# Mutating a nanobody against an anti-sigma factor

The target is an anti-sigma factor from Gammaproteobacteria, or possibly one domain of it. The binder is a 123-residue nanobody.

Target sequence: MLNADMSIAAVAYSSTIGWQSSPSSTVSRKRFHLVGEAESGQVTSLVQYDPGASFPAHPHPGGEEILVLSGVFSDQTGDWPTGSYLLNPEGFTHAPYSKAGCRLLVKLRQYTGAKTIRLSLDSLEATESEGIDCRLLHSNTHEKTVVTKLEAGQAMGRTFEGGCEGFVLAGNVNVNGTVLRQHDWFRFPDGDSVRLLSHGCSVYLKFGAVSRLLSHP

Starting nanobody: QVKLEESGGGSVQAGGSLRLSCAASGHTDSIYAMGWFRQVPGKEREGVARIDTDDGTTWYADSVRDRFTISQDNAKNTVYLQMNSLKLEDTAIYYCTLYSGLDVLGKGGDIVWGQGTQVTVSS

The predicted pose of the binder on its target:
């Protein structure tokens, strides 16, 4: 169990987490949250494939969400370069690999839908929400996932119905008084007031999902 | 745009040593690792070593583990590959690589490749 109580705000600094081996010795992880067992639980992680790395064929009960942060991630559906967003439906099966290596944000067992998403951040049109550049990755009746760009000095603050989860893609952002940097993670429960104050950043944000996740108080 | 400059290649007898250098310049925001690949003509590039520039964690291909050492000088955005106990099979073009994440504009994040430097090991 790691940051497993969804009623408690959590922050993780990726630079303070050691890389942990997966069942494949060529794929390593830094876990931000885990509910359940290491290989079958609900989990959000930073994942790194060494050059030439692969993972055996396996299914994804509870779905899989991937954002390719660097390099190229590959499976039977194609080669997915940096900036690719993949949403794999309940039960999706693949044998992923990476010839040059890659780094990913990965969420497992947090999506029970049937839709498949494949897109590139570069193909998305920015929309403005309260003066903030947002690019939509995924939405449904319960949750919304965006990438936001915040200029230095720009602020974003509100109470998030259903909670808020974030991951810093680039730059620095002050989140409720705590400075977070590239590849740092945060999560706030339903009803919390969250304020982001940018030092120049790009941030992955997921709204509305936290209240629907498995929680272990 | 990031530019990589490699140096230190050349010819050496088996059992000898060489030290490669790679300096990064330009827009180096969001760098989290640098490393080396190598390629024998007609074969695929293979990873050699990588160092995470934020915490110093290293990775090595099995074929070079315990013979090669990657290190960094953060003040100069420079990484080094110390290659000891060189073997004939280490002959290749060595490419410096830079791993960056997405930048604040949501762009970048590809692996950046140097132009390569030849290492030749002879008996």
């Amino acid at each position: 169990m790691l940051n497993a109580d969804m009623s408690i705000a959590a922050v993780a600094y990726s630079s303070t987490i050691g890389w942990q081996s997966s069942p494949s010795s060529t794929v390593s992880r830094k876990r931000f949250h885990l509910v359940g067992e290491a290989e079958s639980g609900q989990v959000t992680s930073l994942v790194q494939y060494d050059p030439g790395a692969s993972f055996p064929a396996h299914p994804h009960p509870g779905g899989e969400e991937i954002l390719v942060l660097s390099g190229v991630f590959s499976d039977q559906t194609g080669d997915w370069p940096t900036g690719s967003y993949l949403l794999n439906p309940e039960g999706f099966t693949h044998a992923p690999y990476s010839k040059a290596g890659c780094r990913l944000l990965v969420k497992l067992r947090q999506y029970t839908g049937a839709k498949t998403i494949r897109l590139s951040l570069d193909s998305l049109e920015a929309t403005e929400s309260e003066g903030i550049d947002c690019r939509l990755l995924h939405s449904n009746t319960h949750e919304k996932t965006v990438v936001t760009k915040l200029e230095a000095g720009q602020a974003m603050g509100r109470t998030f119905e259903g909670g808020c989860e974030g991951f810093v893609l680039a730059g620095n952002v002050n989140v409720n008084g705590t400075v977070l940097r590239q590849h740092d993670w945060f999560r706030f429960p339903d009803g919390d007031s969250v304020r982001l104050l940018s030092h120049g950043c790009s941030v992955y944000l997921k709204f509305g999902a936290v209240s629907r996740l498995l929680s272990h108080p | 745009q990031v530019k990589l400059e490699e140096s230190g290649g050349g010819s050496v007898q088996a059992g000898g040593s060489l030290r490669l250098s790679c300096a990064a310049s330009g827009h180096t925001d969001s760098i989290y690792a640098m490393g080396w690949f190598r390629q024998v003509p007609g074969k695929e590039r293979e990873g050699v070593a990588r160092i995470d520039t934020d915490d110093g964690t290293t990775w090595y291909a099995d074929s070079v583990r315990d013979r090669f050492t990657i290190s960094q000088d953060n003040a100069k955005n420079t990484v080094y590959l110390q290659m000891n106990s060189l073997k004939l099979e280490d002959t290749a073009i060595y490419y410096c690589t830079l791993y960056s994440g997405l930048d604040v504009l949501g762009k970048g994040g590809d692996i950046v490749w140097g132009q390569g430097t030849q290492v030749t090991v002879s008996s």

Numbering runs sequentially along each chain, without an antibody scheme. The site is built mostly from strands and loops. The nanobody's CDR1 lies by the target's Gln182 and His183, while CDR2 faces Trp19 and the charged Lys30, Asp50 and Arg103. CDR3 stretches across a surface that includes the target's Ser70, Thr82, Leu121 and Leu169.

Each mutant is made from the running best and compared with it. All structures and binding effects here are computed rather than measured, and they may be mistaken.

## 1. Ser100→His and Asp110→Tyr

The model says Ser100→His with Asp110→Tyr greatly weakens the interface. In the starting CDR3, Ser100 makes a backbone hydrogen bond to the target's Ser70, and Asp110 only grazes its Thr82. The mutant cannot be placed reliably. Both new side chains are larger rings and may crowd the loop, but their effects cannot be separated.

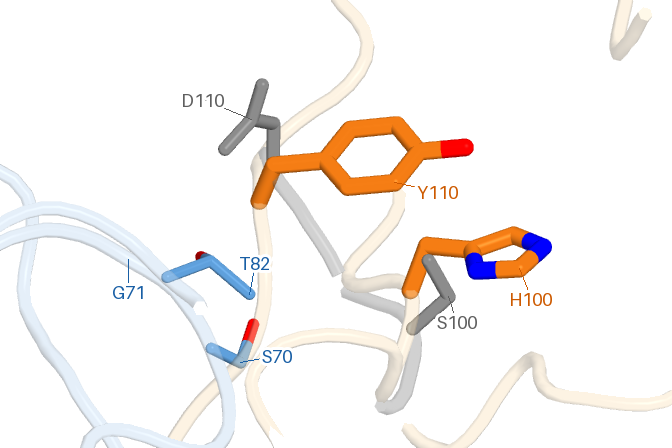
Ser100→His and Asp110→Tyr, overlaid on the earlier pose near Ser70, Gly71 and Thr82, with old side chains gray, new ones orange and target residues blue. Here and below, any dashes link polar atoms that lie close in one sampled model; the text counts only contacts that most of the models share.

## 2. Gly108→Pro

Against the running best, Gly108→Pro ranks far lower for predicted binding. The binder's Gly108 has only a glancing contact with the target's Thr82, yet proline leaves no dependable pose. Glycine allows backbone angles that proline's ring forbids, so the likely cost is to the shape of CDR3.

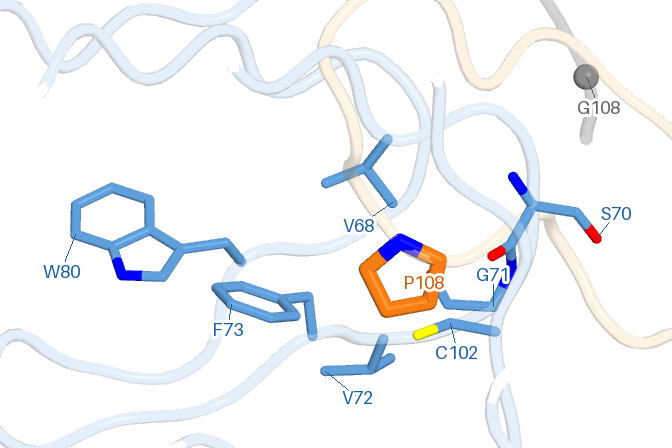
Gly108→Pro, overlaid on the earlier pose near target Val68, Ser70, Gly71 and Trp80.

## 3. Ile31→Leu

For Ile31→Leu, the predicted binding outlook is negative. In CDR1, Ile31 brushes the target's Gln182, whereas leucine keeps no consistent contact. So faint an interaction hardly explains the drop; moving the side chain's branch point may alter how the loop sits.

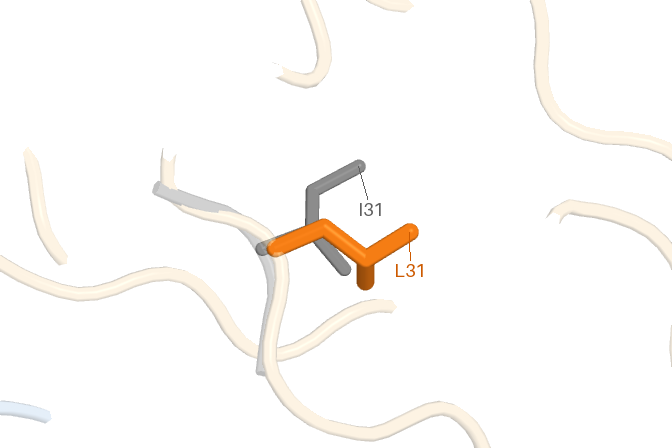
Ile31→Leu, with no target residue close enough to be drawn.

## 4. Asp103→Trp and Asp110→Tyr

With Asp103→Trp and Asp110→Tyr, the binder's modelled hold is much looser. The two CDR3 aspartates sit at the margin of contact, Asp103 by the target's Ala170 and Ser202, and Asp110 by its Thr82. With bulky aromatics replacing both charges, no convincing complex emerges. Tyr110 also appears in mutant 1, which makes it a suspect, though neither mutant isolates it.

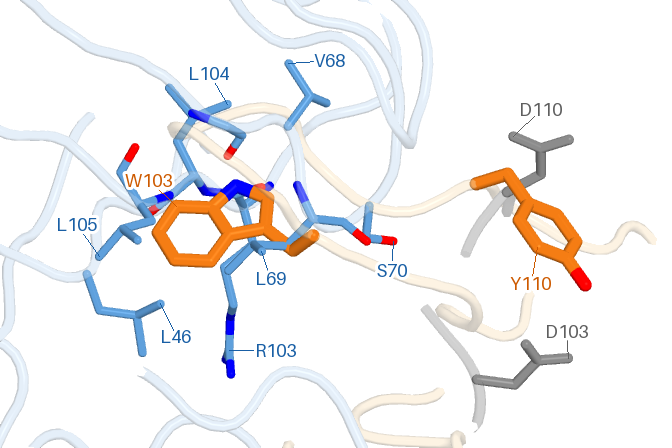
Asp103→Trp and Asp110→Tyr, overlaid on the earlier pose near target Leu67, Leu69, Ser70 and Arg103.

## 5. Val104→Met and Asp110→Glu

The model says Val104→Met with Asp110→Glu weakens the interface. In CDR3, Val104 rests against the target's Ala170 and Cys201; the longer methionine keeps these and reaches Gly171 and Gly200. The binder's Lys107 also gains packing against the target's Asp122, while Glu110 loses the aspartate's light touch on Thr82. Broader contact does not ensure a better prediction, and the contacts do not reveal which mutation is responsible.

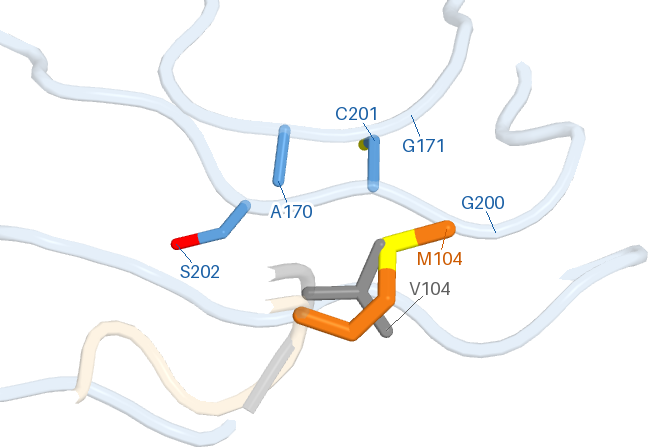
Val104→Met beside target Ala170, Gly171, Gly200 and Cys201.

## 6. Gly109→Ala

Compared with the running best, Gly109→Ala falls far lower in predicted binding. The backbone of this CDR3 glycine hydrogen-bonds to the target's Thr82, and adding just a methyl group leaves the binding pose uncertain. The loop probably needs either the space or the backbone freedom that glycine provides.

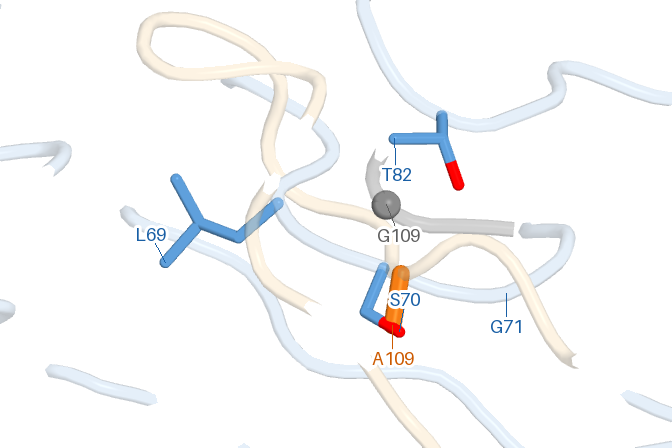
Gly109→Ala, overlaid on the earlier pose near target Leu69, Ser70, Gly71 and Thr82.

## 7. Tyr99→Leu

The computed outlook for Tyr99→Leu is strongly negative. Tyr99, at the base of CDR3, lies lightly against the target's Pro51, Ser70 and Ala100. With leucine, the model finds no trustworthy placement. The old contacts seem too slight to explain this, so the aromatic ring may also support the loop itself.

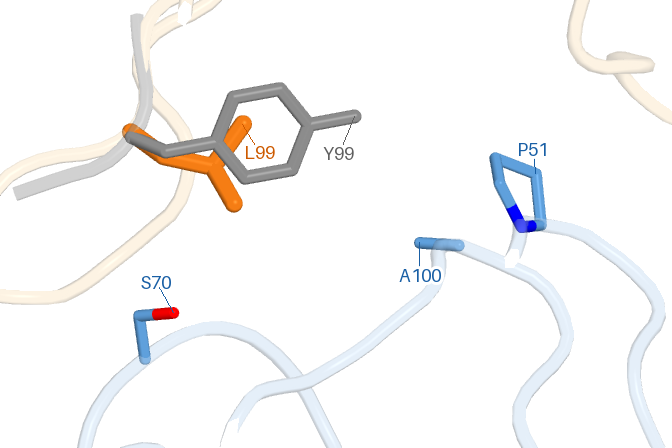
Tyr99→Leu beside target Pro51, Ser70 and Ala100.

## 8. Asp55→Asn

Asp55→Asn gives a looser predicted hold on the target. In CDR2, Asp55 forms a salt bridge with the target's Lys30; asparagine instead hydrogen-bonds to the backbone of the target's Ser15. The two side chains are nearly the same shape, which suggests that the negative charge matters and a neutral hydrogen bond does not replace it.

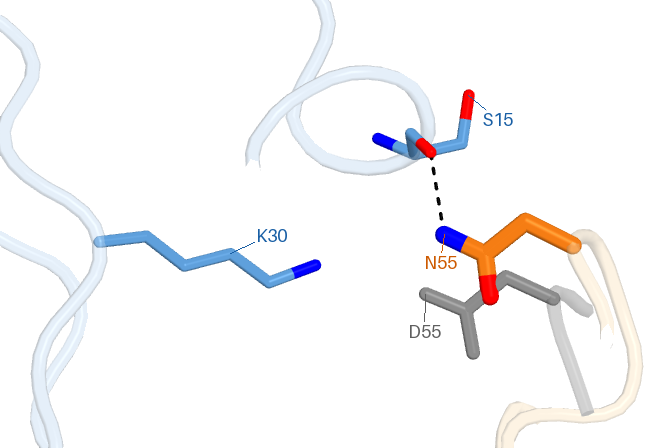
Asp55→Asn beside target Ser15 and Lys30.

## 9. Gly106→Leu

According to the model, Gly106→Leu weakens the interface severely. This CDR3 glycine skims the target's Leu121 and Asp122. A leucine might seem a natural partner for Leu121, but the mutant has no well-defined pose. As at positions 108 and 109, the loop may depend on glycine's flexibility or small size.

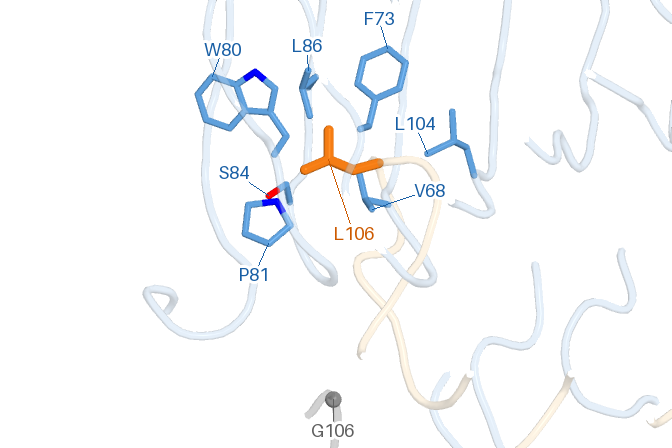
Gly106→Leu, overlaid on the earlier pose near target Val68, Phe73, Trp80 and Leu86.

## 10. Ser30→Asp and Gly109→Leu

Set against the running best, Ser30→Asp with Gly109→Leu ranks far lower for predicted binding. Both original residues make backbone hydrogen bonds, Ser30 in CDR1 to the target's Gln182 and Gly109 in CDR3 to its Thr82. The mutant cannot be positioned with confidence. Since even alanine is poorly tolerated at 109, leucine could account for the loss, and we learn little about Asp30.

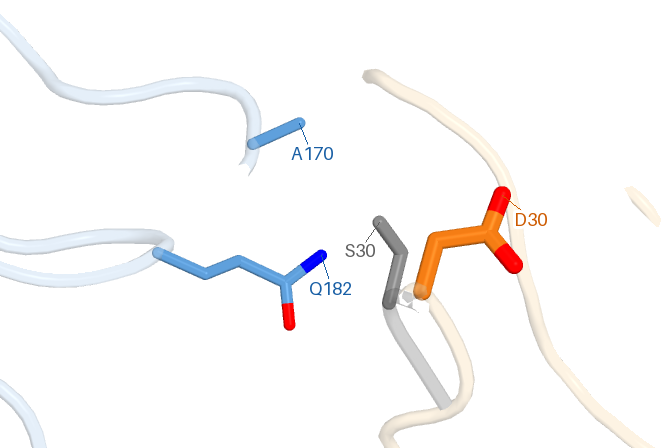
Ser30→Asp, overlaid on the earlier pose near target Ala170 and Gln182.

## 11. Leu102→Met and Leu105→Ile

For Leu102→Met with Leu105→Ile, the predicted binding outlook is about neutral. In CDR3, Met102 retains leucine's packing against the target's Thr82, Leu121 and Leu169, and adds Leu69 and Gly83. Ile105 keeps the target's Lys149 and extends to Arg135, Val147 and Thr148. Meanwhile, the binder's Val104 leaves Ala170 and Cys201 for Lys149. These hydrophobic swaps seem to redistribute packing without net benefit, and neither is kept.

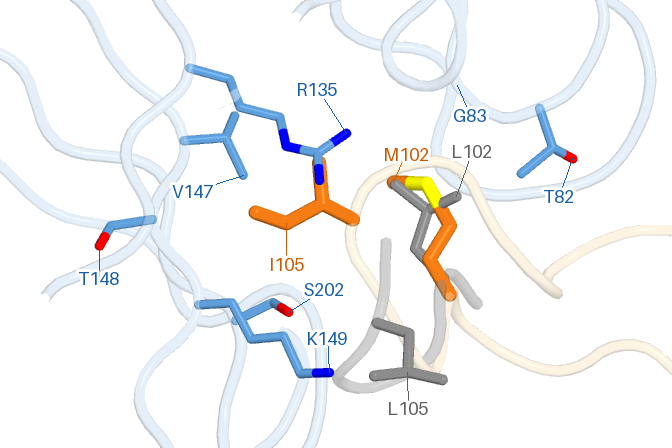
Leu102→Met and Leu105→Ile beside target Thr82, Gly83, Arg135, Val147 and Lys149.

## 12. Leu102→Ile

With Leu102→Ile, the modelled hold on the target is tighter. Isoleucine keeps the target's Leu121 and Leu169, gives up Thr82, and gains Leu67, Leu69 and Gly83. Branching closer to the backbone may fit this leucine-rich patch better.

The wider interface shifts too. The binder's Asp54 gains a salt bridge to the target's Arg103, while its Asp103 and Leu105 gain backbone hydrogen bonds to Ser202 and Arg135, respectively. Hydrogen bonds from the binder's Asp52 to Trp19, Ser100 to Ser70 and Gly109 to Thr82 disappear, so these particular bonds seem dispensable. This mutant becomes the running best.

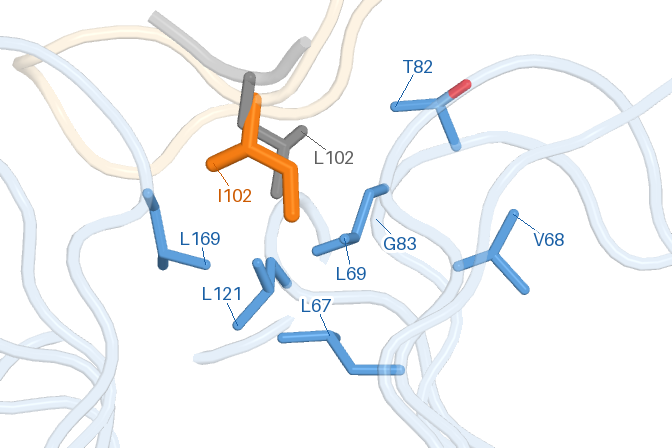
Leu102→Ile among target Leu67, Leu69, Thr82, Gly83, Leu121 and Leu169.

## 13. Ser30→Asn and Tyr32→Leu

The model says Ser30→Asn with Tyr32→Leu greatly strengthens the interface. In the running best, Ser30 of CDR1 only just reaches the target's Gln182; the longer asparagine hydrogen-bonds to it. Tyr32 lies against the target's Ser70, Arg103 and His183, whereas leucine retains only His183. The binder's Tyr99 also gains packing against the target's Gly71.

The new hydrogen bond may anchor CDR1, and the smaller residue at 32 may let the surfaces settle together. Neither mutation can be credited alone. Both are carried forward with Ile102.

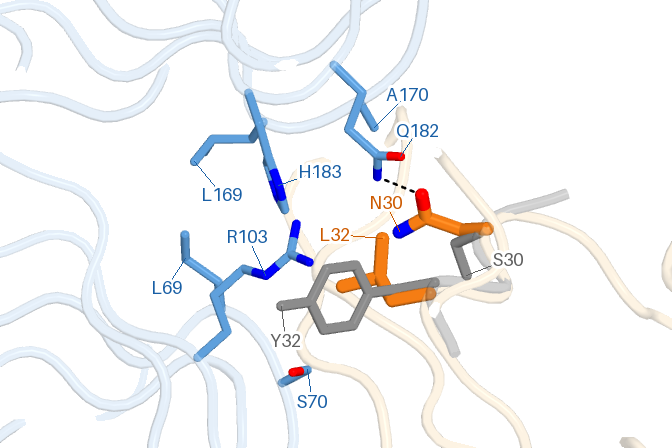
Tyr32→Leu and Ser30→Asn beside target Ser70, Arg103, Gln182 and His183.

## 14. Leu32→Val and Gly101→Asp

Next to the new running best, Leu32→Val with Gly101→Asp ranks far lower for predicted binding. Leu32 in CDR1 rests on the target's His183, and Gly101 in CDR3 just meets its Leu69 and Thr82. The mutant yields no reliable pose. Valine may be too short, or aspartate may force a charge against a largely nonpolar surface; either could suffice.

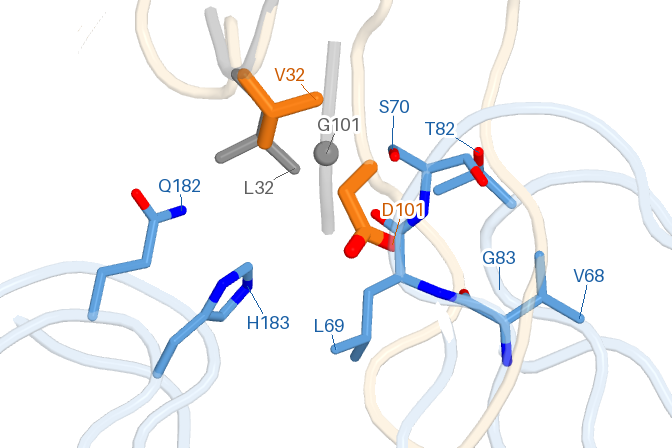
Leu32→Val and Gly101→Asp, overlaid on the earlier pose near target Leu69, Thr82 and His183.

## 15. Gly106→Leu and Gly108→Pro

The computed outlook for Gly106→Leu with Gly108→Pro is sharply negative. In the current CDR3, Gly106 grazes the target's Leu121, Val147 and Ser202, and the backbone of Gly108 hydrogen-bonds to its Asp122. The model cannot settle on a pose for the mutant. Each mutation was damaging alone, and the improved background does not rescue the pair.

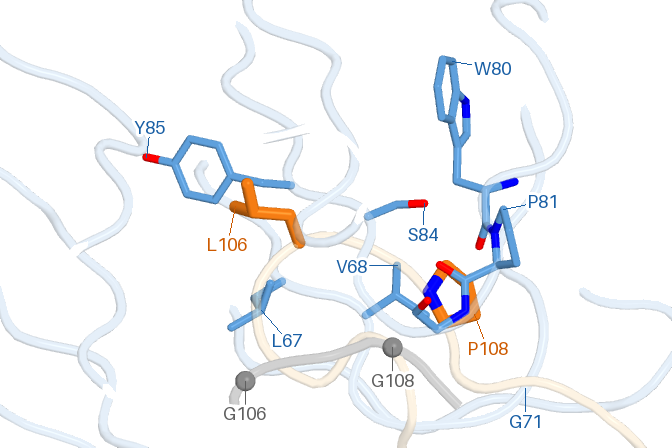
Gly106→Leu and Gly108→Pro, overlaid on the earlier pose near target Leu67, Trp80, Thr82 and Tyr85.

## 16. Leu32→Phe and Trp59→Tyr

Leu32→Phe with Trp59→Tyr gives a far looser predicted hold. Leu32 contacts the target's His183, while Trp59 in CDR2 hydrogen-bonds to its Asp50 and lies against Asp50 and Pro51. No credible placement remains after the swaps. Tyrosine has a smaller ring and a differently placed hydrogen-bond donor, so it may not reproduce tryptophan's fit. Phenylalanine could contribute, although the similarly sized Tyr32 was compatible with a pose in earlier designs.

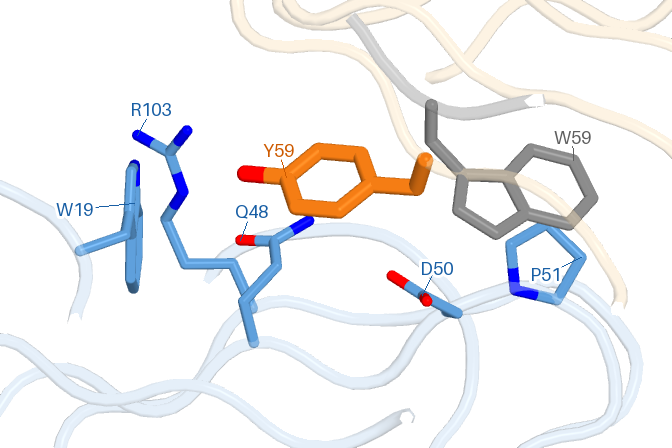
Trp59→Tyr beside target Trp19, Gln48, Asp50 and Pro51.

## 17. Val104→Phe

The model says Val104→Phe leaves the interface about as strong as before. This CDR3 position trades packing against the target's Ala170 and Cys201 for contact with Gly200. There appears to be room for a ring but no reward for it, and valine stays.

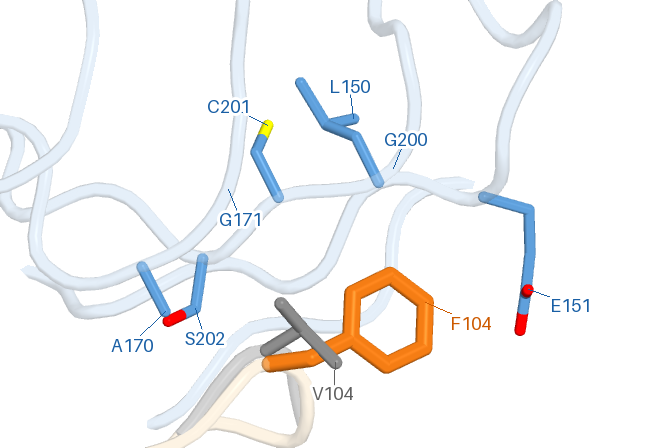
Val104→Phe beside target Ala170, Gly200 and Cys201.

## What this target wants from a binder

The overall best is mutant 13, which carries Ser30→Asn, Tyr32→Leu and Leu102→Ile. Its predicted binding is far better than the starting design's, and its interface is modelled with confidence.

Final nanobody: QVKLEESGGGSVQAGGSLRLSCAASGHTDNILAMGWFRQVPGKEREGVARIDTDDGTTWYADSVRDRFTISQDNAKNTVYLQMNSLKLEDTAIYYCTLYSGIDVLGKGGDIVWGQGTQVTVSS

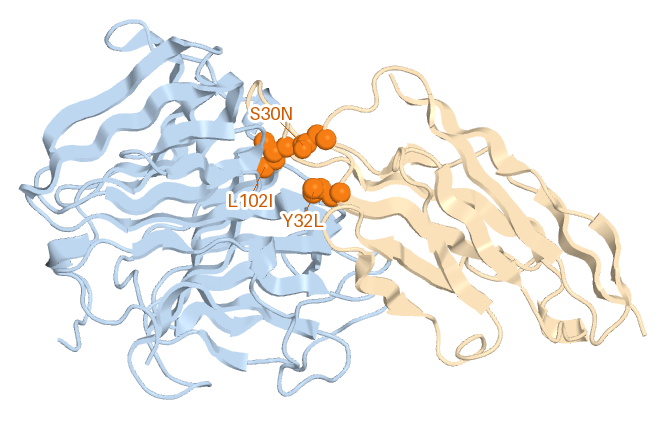
The whole final complex, with the target pale blue, the binder pale orange and side chains that differ from the start as orange spheres.

In CDR1, the predictions favor Asn30 and Leu32 together, offering a hydrogen bond to the target's Gln182 and compact packing on His183. Position 31 does better as isoleucine than as leucine.

In CDR2, they favor acidic residues opposite the target's positive charges: Asp55 for Lys30, and Asp52 and Asp54 for Arg103. Only Asp55 is tested directly. The binder's Arg50 and Trp59 engage the target's Asp50, with Thr57 against Trp19 and framework Phe37 against Pro51 and Ala100.

In CDR3, they favor a branched hydrophobic Ile102 among the target's Leu67, Leu69, Leu121 and Leu169, and an aromatic Tyr99 against its Gly71 and Ala100. The binder's Asp103, Leu105 and Gly108 supply backbone hydrogen bonds to the target's Ser202, Arg135 and Asp122, respectively. Position 104 accepts valine or phenylalanine.

The predictions argue against replacing the binder's glycines at 106, 108 and 109, neutralizing Asp55, or adding bulk to CDR3 simply to gain contact. Even a residue that scarcely meets the target may be shaping the loop that does.